The chemical problem at this site was how to grip a largely nonpolar surface with few hydrogen-bonding side chains to fix a partner in place. The target, a DUF7344 domain-containing protein from Halorubrum, presented helices on which alanine and glycine alternated with larger hydrophobic residues. All structures and binding effects described here were computed, not measured, and may be mistaken.

Target sequence: MTDTDTSLATLFDVLSHARRRSIILAVACAPAGVQLRTVAEFQYAIEHDVTPTAAATRSVTILQTNLKRSHLEPLEAAGCITRSGDRLHAGPTHGWALALIAVGALVGA

Starting binder: MISYNYALLQFIAKSNPFLKKVLELAEEKRPLIKKGFDEDDPEVQEFLKELQKLIEEYEKELEEAKQ

Co-folded model of the target and the binder:
């Protein structure tokens, strides 16, 4: 296998982080775009098994900051999302990223 | 942590027709997926081609949504 077309290999590396996979899932729920704050609420709800409205404002803000500092740039670089201000949209590789997440779930990993 | 379990994906698929189609295709090919992907396996090559077609449809839908 050559690495000259490394889009899938790059996607596997990027998708190794649970929070990045959650960002991709959140965008899948709102393909026309989703606010980063809403993504943080979605991620908090998943991690804590609660509704987004049950989340403490400070805890969601801390999570939002983590997503912004650590995860948005790698996802943008891989083409999984694009940003318009704080609104996230599906990028050119979002479909492949989402498909790989789905296939991985059936393997049970 | 339940970030990627099958039930969560099925829930999201209710609002994302592309994910629904991907899950249906992946379920049909579950034995192949569990076996592992051999690049030279014609069944793997066919599965990836079917995924590519679904992805191309999704990309068209996303482009239309930007209008």
């Amino acid at each position: 296998m050559t690495d000259t077309d490394t889009s899938l290999a790059t996607l596997f590396d990027v998708l190794s982080h649970a929070r990045r996979r959650s960002i991709i899932l959140a965008v899948a729920c709102a393909p026309a775009g989703v606010q980063l704050r809403t993504v943080a609420e979605f991620q908090y709800a998943i991690e804590h098994d609660v509704t987004p409205t049950a989340a403490a404002t400070r805890s969601v803000t801390i999570l939002q900051t983590n997503l912004k500092r650590s995860h948005l740039e790698p996802l943008e670089a891989a083409g999984c999302i694009t940003r318009s201000g704080d609104r996230l949209h599906a990028g050119p590789t979002h479909g492949w990223a989402l498909a790989l997440i789905a296939v991985g779930a059936l393997v049970g990993a | 942590m339940i970030s990627y379990n099958y039930a969560l994906l099925q829930f999201i698929a209710k609002s994302n027709p592309f994910l629904k189609k991907v899950l249906e295709l992946a379920e049909e090919k579950r034995p192949l997926i569990k076996k592992g992907f051999d690049e030279d396996d014609p069944e793997v090559q066919e599965f990836l081609k079917e995924l590519q077609k679904l992805i191309e449809e999704y990309e068209k839908e996303l482009e239309e949504a930007k209008q």

The binder was a three-helix miniprotein of 67 residues. Its first helix reached target Leu25 and Cys29, while its second and third lay against the target helix running from His94 to Val107. Each design was compared with the parent, the best sequence up to that point. Replacements always refer to the binder.

## Design 1: positions 18, 39 and 55

Phe18Gly + Glu39Gln + Ile55Ser was predicted to be severely damaging, and no reliable binding pose emerged. Binder Phe18 had covered target Gly95 and Leu98, and Ile55 had covered target Gly95 and Trp96, whereas Glu39 had no steady partner. Glycine leaves room for a partner's side chains, so stripping the nonpolar bulk around target Gly95 probably left a gap.

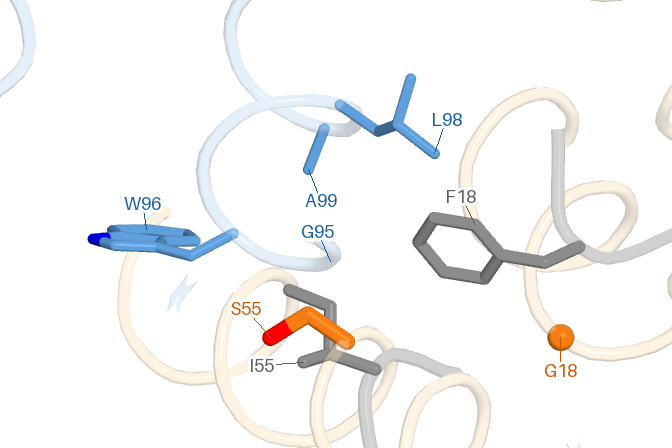
Ile55Ser and Phe18Gly near target Gly95, Trp96 and Leu98, with old side chains gray, new ones orange and target residues blue. These views use one predicted model apiece and draw its polar contacts as dashes; a bond that most other predictions lack is treated as absent in the text.

## Design 2: positions 18 and 26

Phe18Asn + Ala26Phe was also predicted to be highly damaging, leaving the binder's placement uncertain. A polar amide replaced the ring over target Gly95 and Leu98. Binder Ala26, which had only grazed target Val103 and Leu106, became much larger. Lost packing, crowding or both could have been responsible.

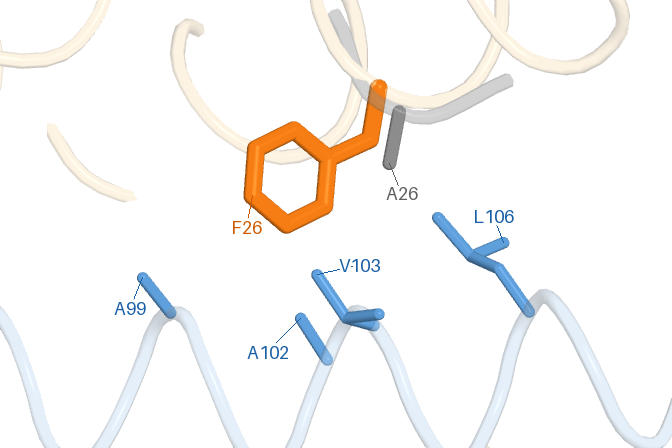
Ala26Phe near target Ala99, Ala102, Val103 and Leu106.

## Design 3: positions 12, 39 and 62

For Ile12Asn + Glu39Ile + Leu62Ala, the prediction was severe damage, with no credible complex. Binder Ile12 had rested on target Leu25, Ala28 and Cys29, a nonpolar patch offering asparagine little in exchange for its bound water. Shortening binder Leu62 may also have cost its contact with target Ala90.

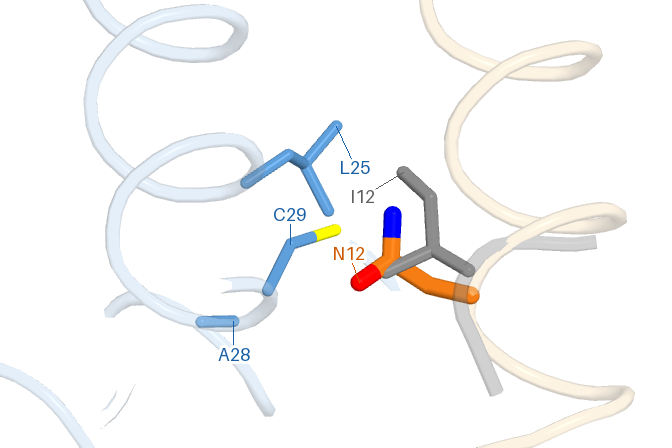
Ile12Asn beside target Leu25, Ala28 and Cys29.

## Design 4: positions 1 and 39

Met1Tyr + Glu39Leu was predicted to be damaging. Neither loop position touched the target consistently before or after, and binder Leu48 even gained contact with target Trp96. The contacts did not explain the result.

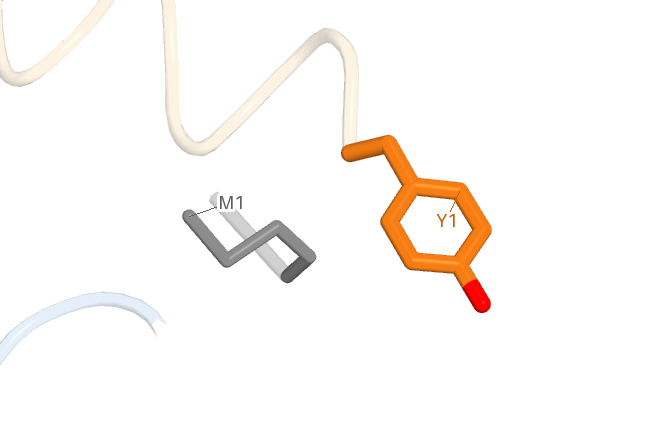
Met1Tyr, with the old binder laid onto the new pose and no target residue close enough to draw.

## Design 5: positions 4, 12, 26 and 62

Tyr4Leu + Ile12Leu + Ala26Arg + Leu62Ile was expected to be damaging. Binder Leu12 kept target Leu25 and Cys29 but lost Ala28, and Ile62 met target Pro31 instead of Ala90. Binder Arg26 lay against target Val103 and hydrogen-bonded to the Ala102 backbone, while position 4 stayed unengaged. The binder shifted, and its Phe18 left target Gly95, suggesting that the new contacts came at the expense of the original fit.

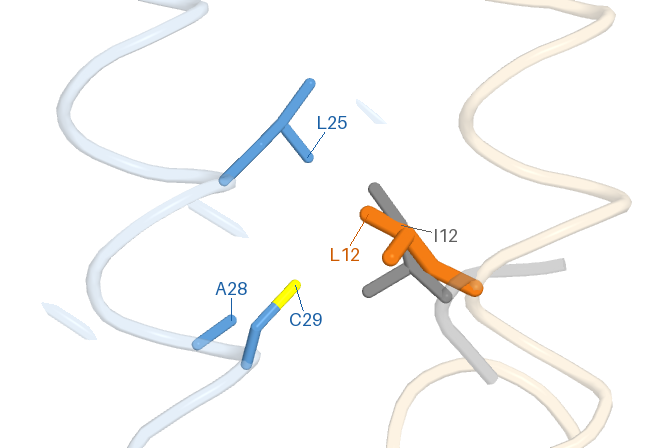
Ile12Leu beside target Leu25, Ala28 and Cys29.

## Design 6: positions 33, 56 and 66

Ile33Leu + Glu56Asp + Lys66Gln was predicted to be advantageous and became the parent. Binder Gln66, at a previously unengaged position, hydrogen-bonded to the backbone of target Ala90. Binder Leu33 only brushed target Val103 and Val107, where isoleucine had packed against Val103, and position 56 made no steady contact. Binder Leu48 and Leu51 gained target Trp96 and Ala99, respectively. The third helix may have seated better, though no single replacement could be credited.

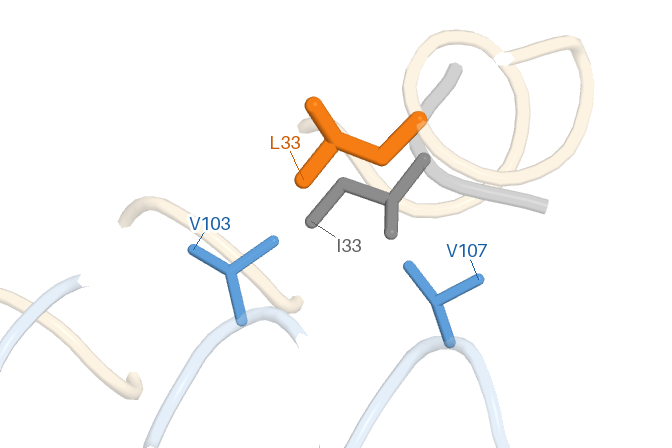
Ile33Leu near target Val103 and Val107.

## Design 7: positions 6 and 8

Tyr6His + Leu8Ile was predicted to be tolerated, with no real gain, so the parent stayed. Binder His6 made only light contact with target Leu106, on which tyrosine had packed. Binder Leu8 had touched target Leu25, Phe42 and Ile46, but isoleucine merely skimmed Leu25. These first-helix contacts appeared dispensable.

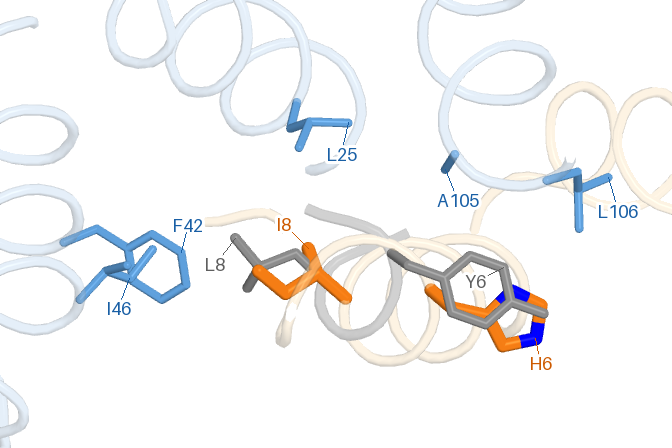
Leu8Ile and Tyr6His near target Leu25, Phe42, Ile46 and Leu106.

## Design 8: positions 4, 6, 8 and 37

Tyr4Thr + Tyr6Leu + Leu8Ile + Phe37Met was computed to be advantageous, and all four were carried forward. Binder Tyr4 had lain on target Ile46, whereas threonine hydrogen-bonded to target Arg21 and packed against Ile101. Its hydroxyl and methyl groups plausibly suited this mixed polar and nonpolar spot. Binder Leu6 retained target Leu106, Ile8 again skimmed target Leu25, and Met37 came lightly against target Val103. Binder Ile2 lost target Ala109. The benefit belonged to the set as a whole.

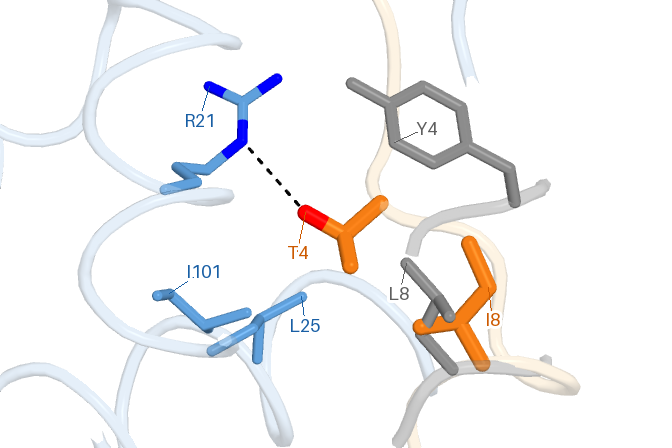
Tyr4Thr and Leu8Ile near target Arg21, Leu25 and Ile101, with the old binder laid onto the new pose.

## Design 9: positions 4, 6, 18 and 23

Severe damage was predicted for Thr4Val + Leu6Phe + Phe18Trp + Leu23Met. Lacking a hydroxyl, binder Val4 gave up target Arg21 and moved from Ile101 to Ile46. Binder Met23 held target Ala102 and Leu106 more loosely than leucine had. Binder Trp18 still covered target Gly95 and Leu98, and Phe6 added target Ala105, but Asn16 lost its hydrogen bond to the target Ala28 backbone. The larger rings may have disturbed their neighbors.

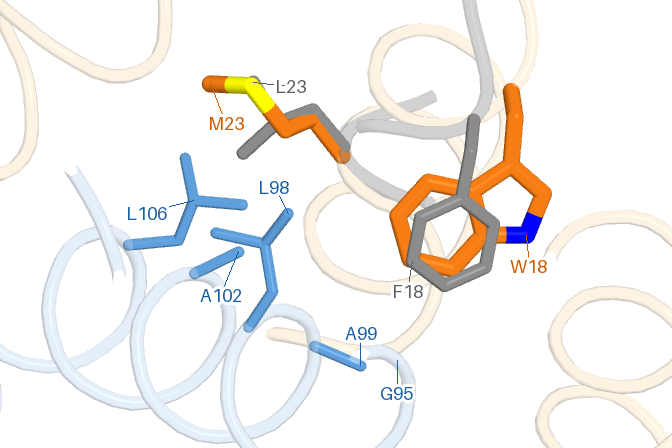
Phe18Trp and Leu23Met near target Gly95, Leu98, Ala102 and Leu106.

## Design 10: positions 6, 9 and 34

Leu6Ala + Leu9Trp + Lys34Met was predicted to be very damaging. Binder Trp9 spread beyond leucine's partners, target Ile101 and Ala102, to Leu25, Leu98 and Ala105. Binder Ala6 lost target Leu106, while Met34 kept target Val107. The pose changed, and the hydrogen bonds from binder Thr4 and Asn16 disappeared. The indole may have acted as a wedge despite its broad contact.

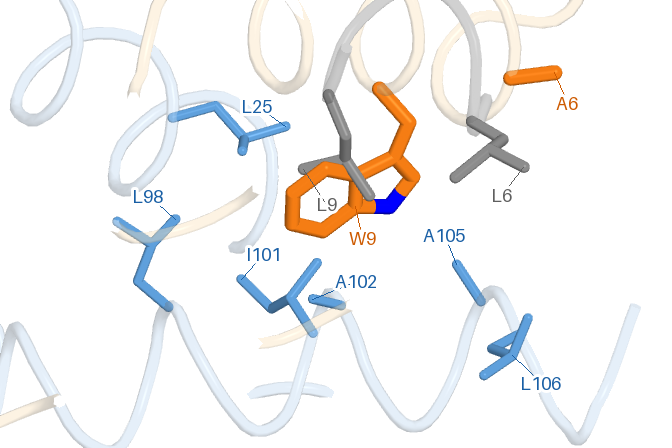
Leu9Trp and Leu6Ala among target Leu25, Leu98, Ile101, Ala102 and Leu106.

## Design 11: positions 1, 23 and 39

Met1Ser + Leu23Val + Glu39Met was modelled as damaging. Binder Val23 kept target Leu106 but lost Ala102, perhaps being too short to span both. Binder Ser1 stayed unengaged and Met39 only grazed target Leu8. Elsewhere, binder Thr4 lost target Arg21 and Ile101, and binder Leu6 lost target Leu106.

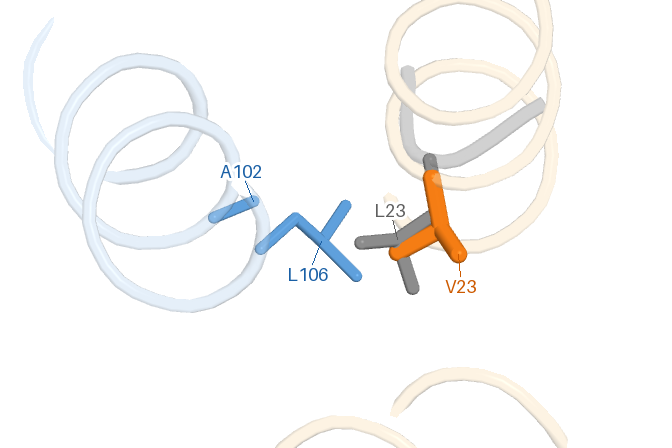
Leu23Val beside target Ala102 and Leu106.

## Design 12: positions 23, 33, 51 and 58

Leu23Tyr + Leu33Phe + Leu51Ile + Tyr58Ala was predicted to be severely damaging and gave no dependable pose. Rings replaced the leucines facing target Ala102 and Val103, and the side chain against target Trp96 and Ala99 changed its branching. Alanine also removed the binder tyrosine that had hydrogen-bonded to target His94 and covered Gly95. Any of these could have contributed.

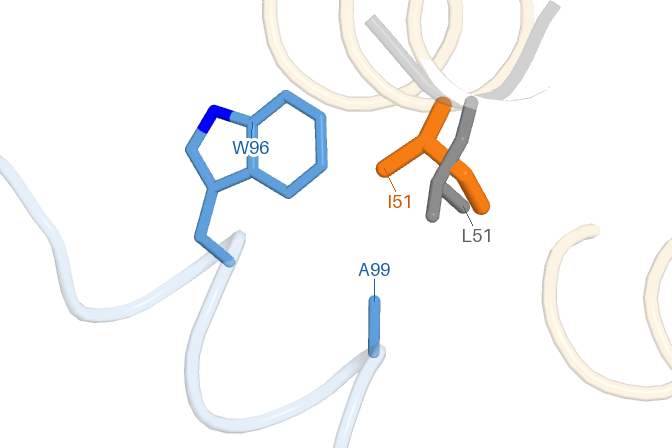
Leu51Ile beside target Trp96 and Ala99.

## Design 13: positions 6, 22 and 39

Leu6Arg + Val22Ala + Glu39Leu was expected to be tolerated, and the parent was retained. Binder Arg6 reached target Ala109 instead of Leu106, Ala22 lost target Ala99, and Leu39 brushed target Leu8. Binder Tyr58 gained target Leu98 as Leu9 lost target Ala102. Position 6 evidently could accept a charge, and valine was not essential at 22.

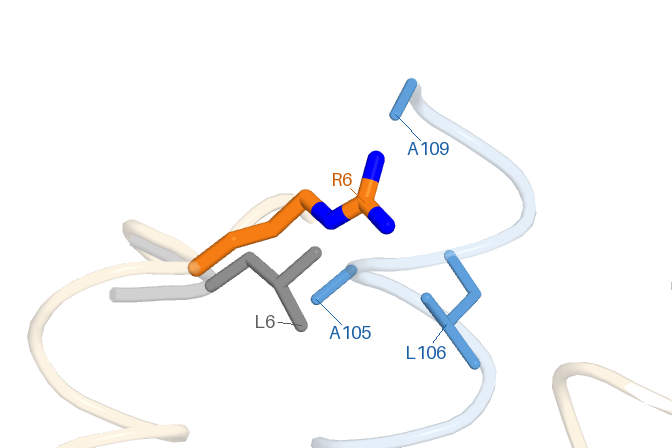
Leu6Arg near target Ala105, Leu106 and Ala109.

## Design 14: positions 22, 23 and 27

With Val22Tyr + Leu23Trp + Glu27Ser, the predicted effect was again severely damaging, and the binder found no convincing position. Binder Val22 and Leu23 had faced target Ala99 and Ala102, while Glu27 had scarcely reached target Leu106. Contact with alanines implies closely spaced helices, probably too close for adjacent aromatic rings.

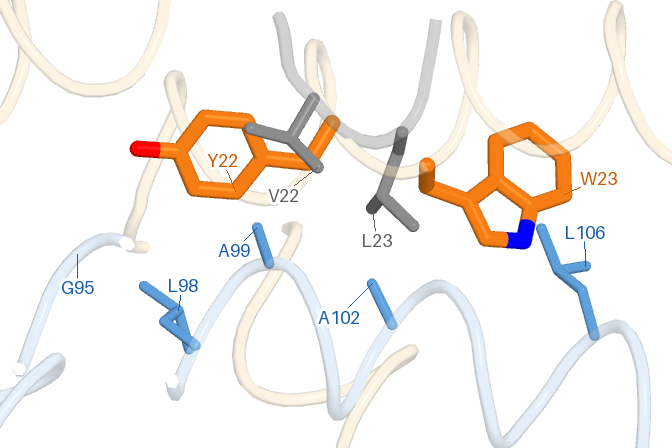
Val22Tyr and Leu23Trp near target Ala99, Ala102 and Leu106.

## Design 15: positions 22, 47 and 48

Val22Leu + Phe47Val + Leu48Met was predicted to be damaging. Binder Leu22 extended from target Ala99 to Leu98 and Ala102, and Met48 retained target Trp96. However, binder Val47 no longer reached target Val103, Leu19 lost target Leu98, and Gln52 lost its hydrogen bond to target Trp96. The missing ring, or crowding at 22, may have outweighed the added packing.

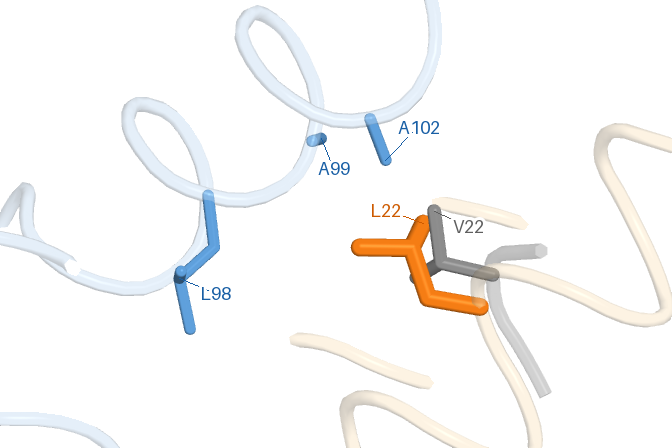
Val22Leu against target Leu98, Ala99 and Ala102.

## Design 16: positions 2, 22, 33 and 51

Ile2Tyr + Val22Ala + Leu33Val + Leu51Met was computed to be tolerated but did not displace the parent. Binder Tyr2 packed on target Phe12, where isoleucine had only grazed target Arg21. Binder Ala22 again lost target Ala99, and Val33 loosened its hold on target Val103. Binder Met51 preserved contact with target Trp96 and Ala99, as a flexible chain of similar size might.

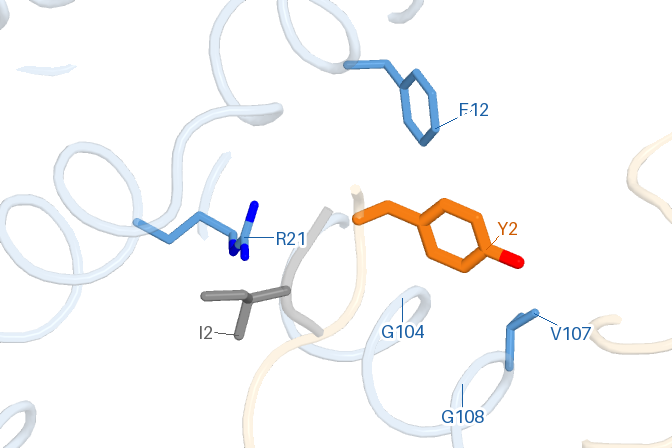
Ile2Tyr near target Phe12 and Arg21, with the old binder laid onto the new pose.

## Design 17: positions 6, 22, 26 and 52

Leu6Trp + Val22Tyr + Ala26Asp + Gln52Phe was predicted to be highly damaging, with no trustworthy pose. Phenylalanine could not reproduce the hydrogen bond from binder Gln52 to target Trp96, and aspartate brought a charge near nonpolar target Val103 and Leu106. Large rings also faced target Leu106 and Ala99. Their separate costs could not be resolved.

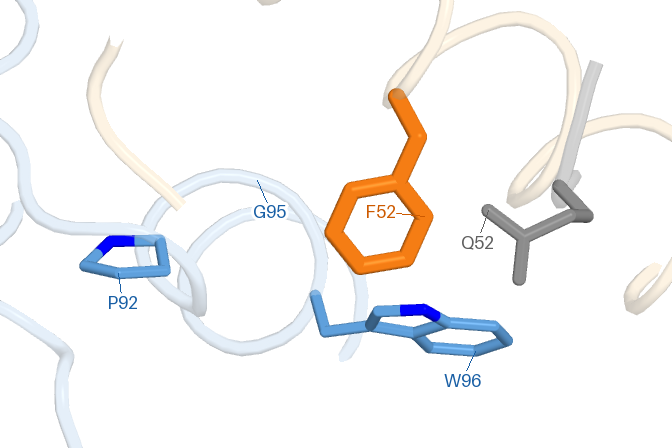
Gln52Phe near target Pro92, Gly95 and Trp96, with the variant laid onto the earlier design's pose.

## Design 18: positions 1 and 16

Met1Ser + Asn16Ile was predicted to be advantageous and was kept. Binder Ile16 exchanged asparagine's hydrogen bond to the target Ala28 backbone for packing against Ala28 and Cys29. Binder Leu33, Leu48 and Tyr58 gained target Val107, Leu8 and Leu98, respectively, while Leu9 lost target Ala102 and Ile12 lost target Leu25. Position 1 remained unengaged, so nonpolar coverage by Ile16 was the likelier cause, although it was never tested alone.

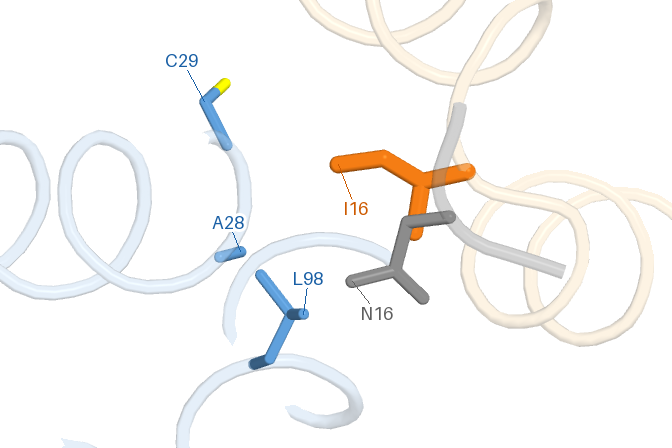
Asn16Ile near target Ala28, Cys29 and Leu98.

## What the target asked of a binder

Design 18 was the best overall, with far better predicted binding than the start and a confidently modelled interface. It combined the replacements of designs 6, 8 and 18.

Final binder: SISTNLAILQFIAKSIPFLKKVLELAEEKRPLLKKGMDEDDPEVQEFLKELQKLIDEYEKELEEAQQ

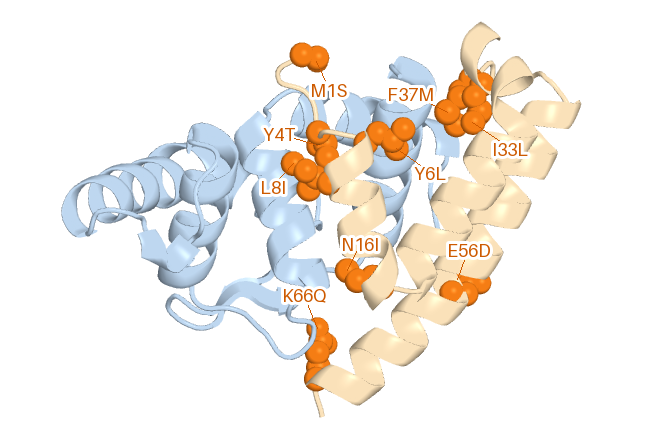
The final complex, with the target pale blue, the binder pale orange and side chains that differ from the start as orange spheres.

Because replacements came in groups, the preferences at individual positions were inferences. The predictions favored close nonpolar coverage of the target helix from Gly95 to Val107. Binder Phe18, Ile55 and Tyr58 surrounded Gly95, while medium-sized side chains at binder 48 and 51 lay against target Trp96. The binder's second helix suited valine or alanine at 22, leucine at 23 and alanine at 26, and its Phe47 covered target Val103. Aliphatic residues at binder 9, 12 and 16 covered target Leu25, Ala28 and Cys29.

The favored polar groups had specific partners: binder Thr4 with target Arg21, Gln52 with target Trp96, Tyr58 with target His94, and Arg30 with the backbone of target Leu106 and Ala109. Binder positions 2, 6, 8 and 33 allowed some variation.

The predictions disfavored designs that put aromatic bulk at binder 9, 22, 23 or 26, replaced Phe18 or Leu23, made position 12 polar, or trimmed the large side chains at 47, 55 and 58. On this surface they favored side chains sized to the available space over those that simply touched more of the target.